# Mutating a minibinder against ribosomal protein bS16

Our starting design was a helical minibinder of 93 residues. It sat with its second and fourth helices against the target, small ribosomal subunit protein bS16, and its fifth helix added contacts at one side.

Target sequence: MAAKIRLARAGAKGRPYYRIVVADSRSPRDGKYIAKVGNYNPLLPSDSPERVVADAEKIKHWLSVGAQPTATVKRLLRGSELGLSA

Starting design: SSALERLFMEGTPNELLELVDDIAEMVDKYGSGIPKEVIRMLRKYALRATRKALREEGQEGKVMALIIIGDVLTPVDPDLSKELIRLLAEAEQ

Helix 2 ran from the target's Arg9 past Arg29 to Thr72. Helix 4 covered a largely nonpolar target patch formed by Pro16, Tyr18, Tyr40, Pro42 and Leu43. All structures and outcomes here were computed predictions, and none was measured in a lab.

Each round mutated the baseline, the best design up to that point. Mutated residues always belonged to the binder, and the partners they touched to the target.

Round 1. M64W replaced a helix 4 methionine that lay against the target's Pro16, Tyr18, Pro42 and Leu43. The modelled interaction got weaker. Tryptophan kept those partners and added Arg15 and Asn41, but its rigid ring may have fitted less comfortably.

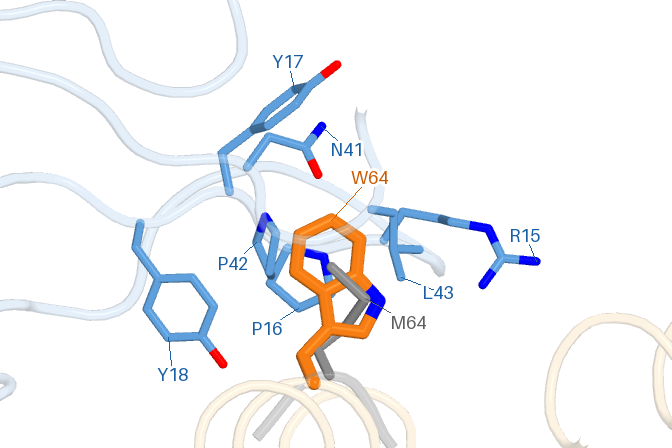
M64W beside target Pro16, Tyr18, Pro42 and Leu43, with the old side chain gray, the new one orange and target residues blue. Only one of the repeated predictions is pictured each time, with dashes for its possible hydrogen bonds; a bond that most other predictions lack is treated as absent in the text.

Round 2. E18R reversed a charge paired with target Arg29, while L88S shortened a helix 5 leucine resting on Leu43. Together they weakened the predicted interaction. The binder shifted, its Arg18 lay against Arg29 and Asp30, and its Ser88 found no lasting partner. Losing either the salt bridge or the nonpolar contact could have been responsible.

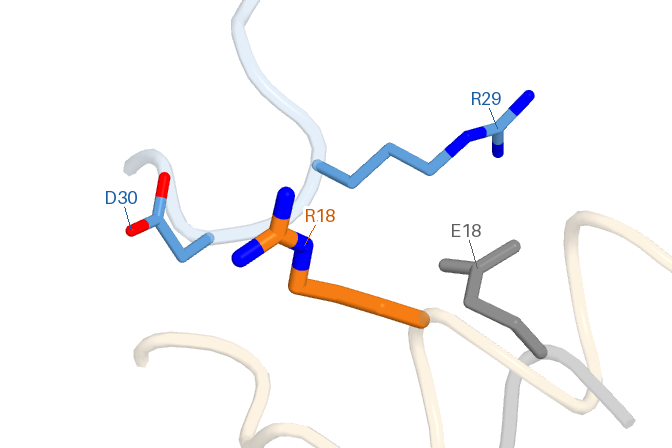
E18R with target Arg29 and Asp30.

Round 3. E18D shortened the same helix 2 glutamate, the partner of target Arg29. The modelled interaction grew stronger, and E18D entered the baseline. Aspartate kept the salt bridge, while binder Asn14 and Leu17 made new contacts with Arg29. The shorter acid perhaps drew that arginine closer to the helix.

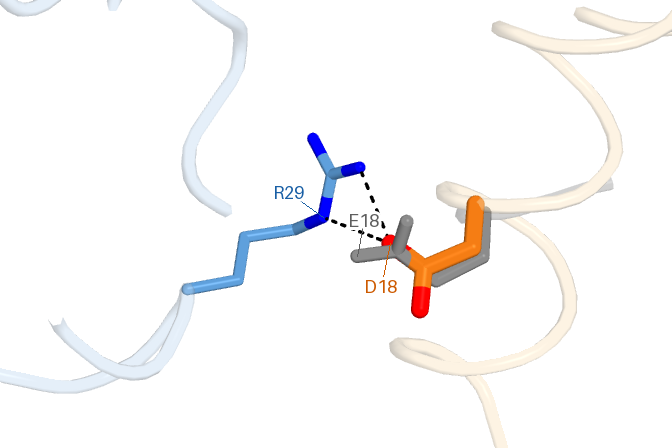
E18D with target Arg29.

Round 4. D71S changed a helix 4 aspartate that hydrogen-bonded to target Tyr40 and formed salt bridges with Arg51 and Arg75. The computed interaction became far weaker. Serine only grazed Thr72 and Arg75, and the binder moved, suggesting that the aspartate had helped hold it in place.

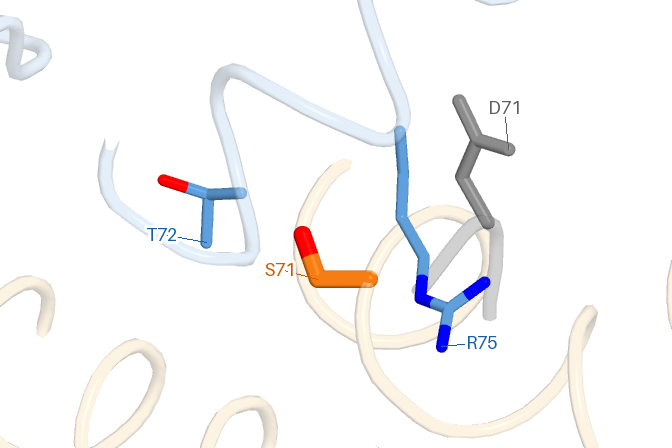
D71S near target Thr72 and Arg75, with the old binder laid onto the new pose.

Round 5. D21Q altered a helix 2 aspartate that paired with target Arg29 and hydrogen-bonded to Thr72, and M64F replaced the methionine on the nonpolar patch. The result was a much weaker predicted interaction. The binder could not be placed reliably, leaving no contacts from which to assign blame.

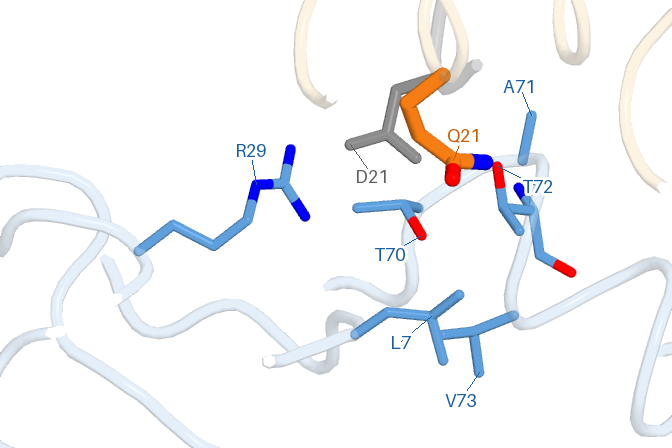
D21Q near target Arg29 and Thr72, with the variant laid onto the earlier pose.

Round 6. A24E changed an alanine facing target Ala71 and Thr72, while M64E and I68V changed residues covering Tyr18 and Pro42. The modelled interaction weakened sharply, and no dependable arrangement emerged. Putting a charge on the nonpolar patch was one plausible cause.

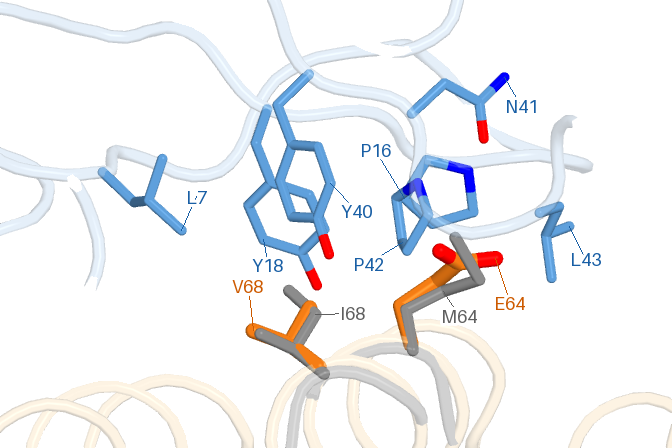
M64E and I68V near target Tyr18, Tyr40 and Pro42, superimposed on the earlier pose.

Round 7. M64N put a polar amide where methionine touched target Pro16, Tyr18, Pro42 and Leu43. This left the predicted interaction far weaker. Asparagine made a backbone hydrogen bond with Tyr18 but let go of Pro42 and Leu43, and salt bridges to target Arg75 and Arg15 disappeared elsewhere. In this baseline, those losses apparently outweighed the new bond.

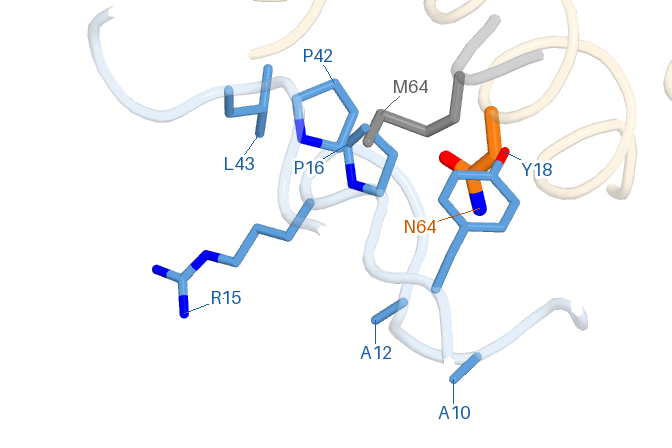
M64N with target Pro16, Tyr18, Pro42 and Leu43.

Round 8. L17F enlarged a leucine lying on target Tyr18 and Arg29, E60D shortened a glutamate on Pro16, and I68M replaced an isoleucine on Tyr18, Tyr40 and Pro42. The computed interaction came out much weaker. Binder Phe17 and Met68 both reached target Leu7, and Asp60 bonded to Gly14, but helix 2 lost other contacts. Crowding may have disturbed its seating.

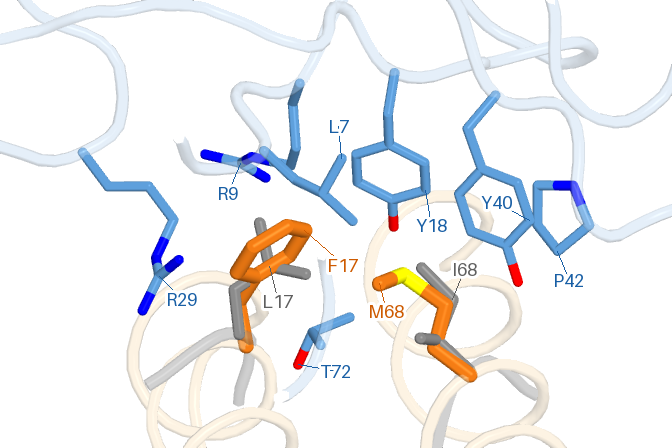
I68M and L17F with target Leu7, Tyr18, Arg29 and Tyr40.

Round 9. D21L alone replaced the aspartate linking target Arg29 and Thr72. The modelled interaction got far weaker, with no trustworthy placement of the binder. Leucine could supply neither the salt bridge nor the hydrogen bond, which probably explained the drop.

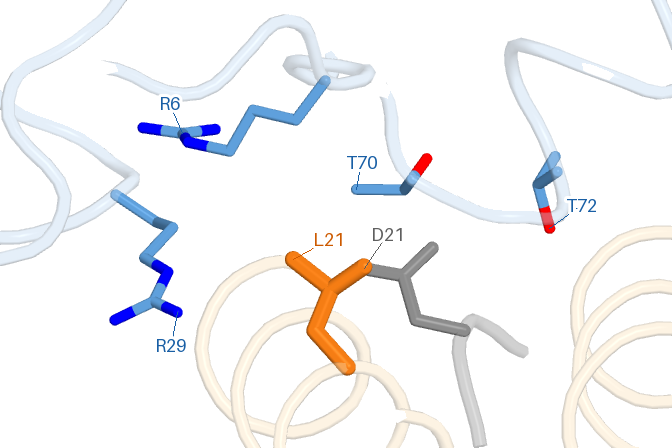
D21L with target Arg29, Thr70 and Thr72.

Round 10. N14D changed an asparagine touching target Arg29, A24Q the alanine on Ala71 and Thr72, and M64F the methionine on the nonpolar patch. A weaker predicted interaction followed. Binder Gln24 gained a hydrogen bond to Arg75, but Asp14 sat near the like charge of target Asp30, and Phe64 missed Pro42 and Leu43. Repulsion and lost packing may both have contributed.

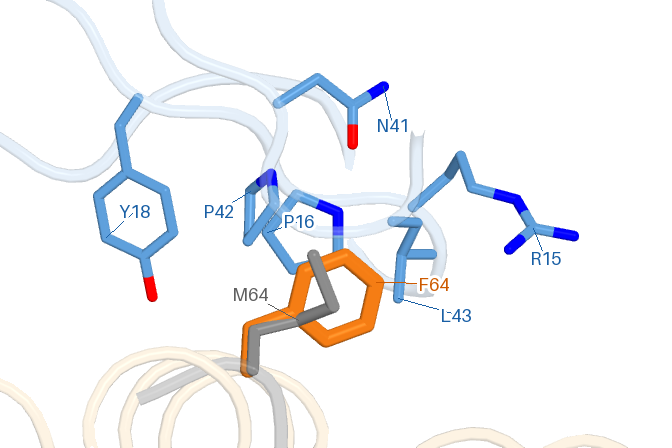
M64F with target Pro16, Tyr18, Pro42 and Leu43.

Round 11. L17M swapped the leucine on target Tyr18 and Arg29, and D21A removed the acid between Arg29 and Thr72. The computed interaction weakened greatly, and the binder's position became uncertain. That had happened with every replacement of Asp21, making D21A the likelier cause.

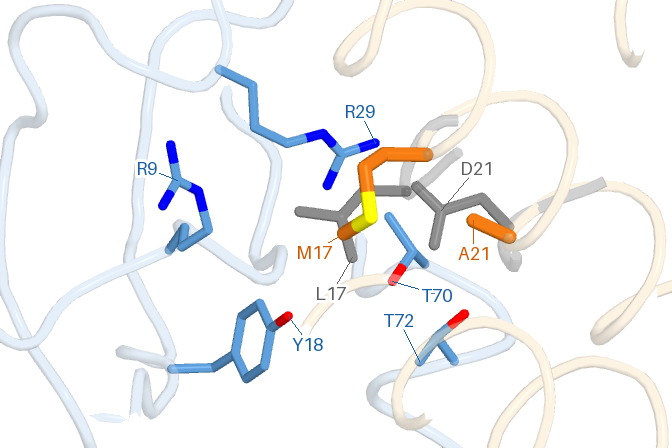
D21A and L17M near target Tyr18, Arg29 and Thr72, superimposed on the earlier pose.

Round 12. D28E lengthened a helix 2 aspartate that only brushed target Ala86, and M64S shrank the methionine on the nonpolar patch. The modelled interaction got stronger, so both joined the baseline. Glu28 reached a salt bridge with target Lys74, while Ser64 and the backbone of binder Ala65 hydrogen-bonded to Tyr18. These bonds may have repaid the lost packing, though neither mutation was tested alone.

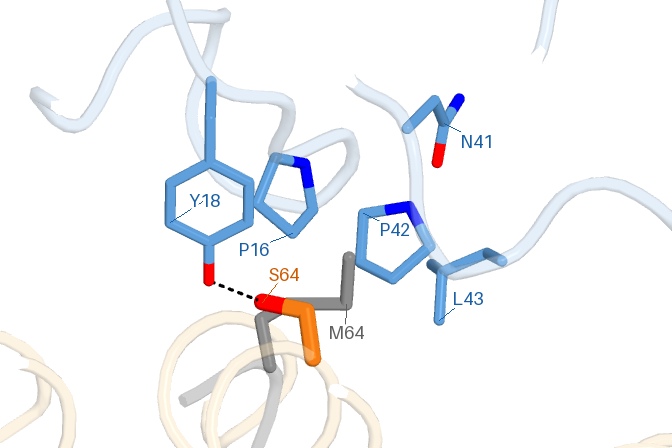
M64S with target Pro16, Tyr18, Pro42 and Leu43.

Round 13. V20A trimmed a valine on target Thr72, I68V trimmed the isoleucine on Tyr18, Tyr40 and Pro42, and L88Y enlarged the leucine on Leu43. The predicted interaction strengthened, and all three were carried forward. Val68 and Tyr88 kept the same partners, Ala20 scarcely reached Thr72, and binder Asn14 regained a hydrogen bond to Asp30. These modest changes did not clearly explain the gain.

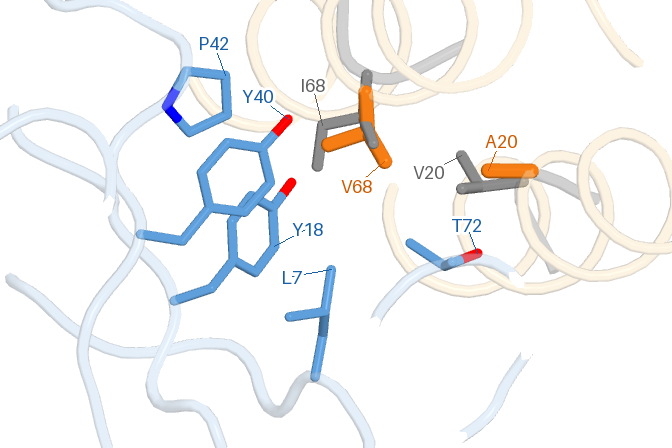
I68V and V20A with target Tyr18, Tyr40, Pro42 and Thr72.

Round 14. L17I changed the leucine on target Arg9, Tyr18 and Arg29, A24I the alanine on Ala71 and Thr72, and D71E the aspartate holding Tyr40 and Arg51. The modelled interaction turned far weaker. Glu71 paired with target Arg51, Arg75 and Arg78, but the Tyr40 hydrogen bond and the bridge to Lys74 were gone. Extra salt bridges seemingly could not offset a poorer fit.

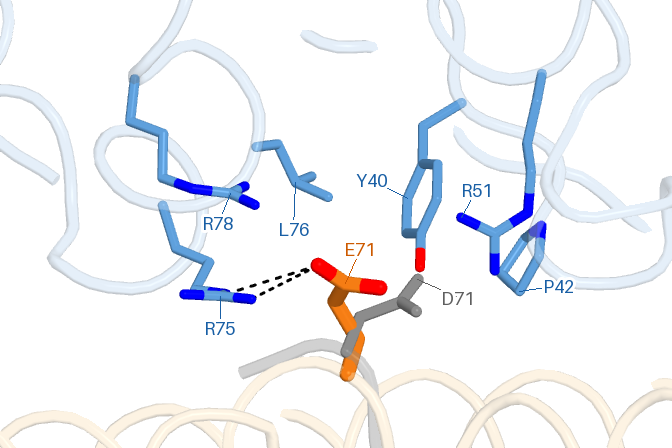
D71E with target Tyr40, Arg51, Arg75 and Arg78.

Round 15. S64N replaced the serine that hydrogen-bonded to target Tyr18 and touched Leu43. The predicted interaction was essentially unchanged, and serine stayed. Asparagine gave up the bond but added contacts with Pro16 and Pro42, perhaps an even trade. The same residue had been costly in round 7, against methionine and in a different baseline.

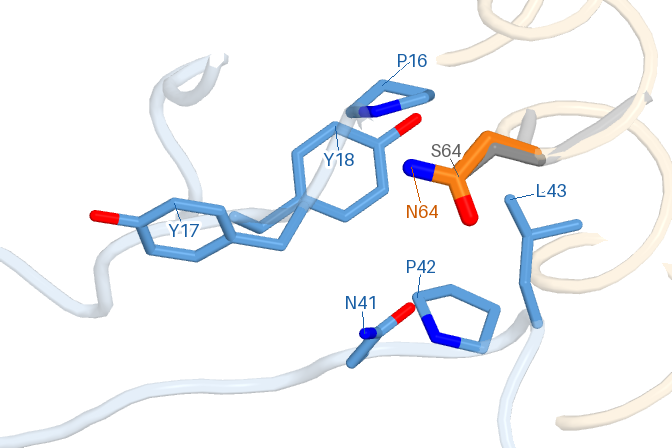
S64N with target Pro16, Tyr18, Pro42 and Leu43.

Round 16. A24S altered the alanine on target Ala71 and Thr72, D71W the aspartate on Tyr40 and Arg51, and P75K a loop proline resting on Arg75. The computed interaction got much weaker. Ser24 hydrogen-bonded to Thr72, Trp71 lay on Arg75 and Leu76, and binder Lys75 hardly met the target. Removing an acid and adding a base beside arginines probably hurt.

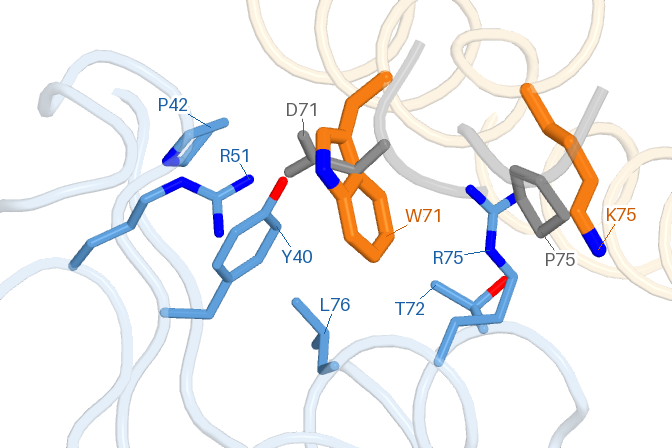
D71W and P75K with target Tyr40, Arg51, Arg75 and Leu76.

The best design was the one from round 13. It carried E18D, V20A, D28E, M64S, I68V and L88Y, and its confidently modelled interaction was far stronger than that of the starting design.

Final design: SSALERLFMEGTPNELLDLADDIAEMVEKYGSGIPKEVIRMLRKYALRATRKALREEGQEGKVSALIVIGDVLTPVDPDLSKELIRLYAEAEQ

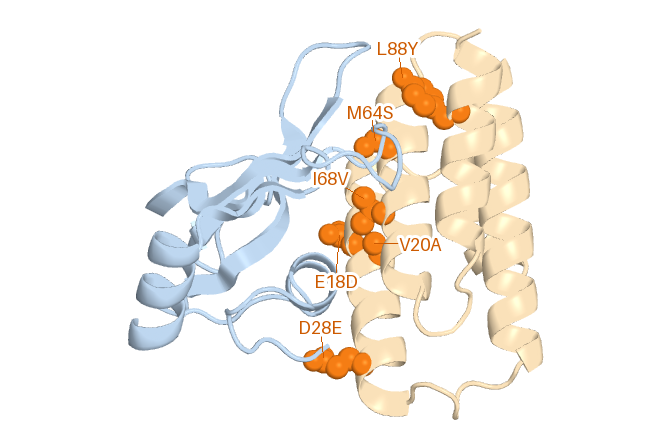
The final complex, with the target pale blue, the binder pale orange and side chains that differ from the start as orange spheres.

So what did this target want? The predictions favored binder acids placed precisely against its basic residues: Asp21 between target Arg29 and Thr72, Asp71 at Tyr40 and Arg51, and the short Asp18 at Arg29. Single mutations supported each of these, whereas Glu28, facing target Lys74, was tested only in a pair.

Around the target's Tyr18, they favored moderately sized nonpolar side chains at binder positions 17 and 68. The best design also kept a small alanine at 24 and a large side chain at 88 covering target Leu43. Position 64 appeared to depend on context: methionine beat tryptophan and asparagine early, while serine and asparagine served about equally later.

The predictions argued against removing the acids at binder positions 21 and 71. More tentatively, since those mutations came in combinations, they also disfavored extra bulk at 17 and 24, and like charges beside the target's Arg29, Asp30 or Arg75.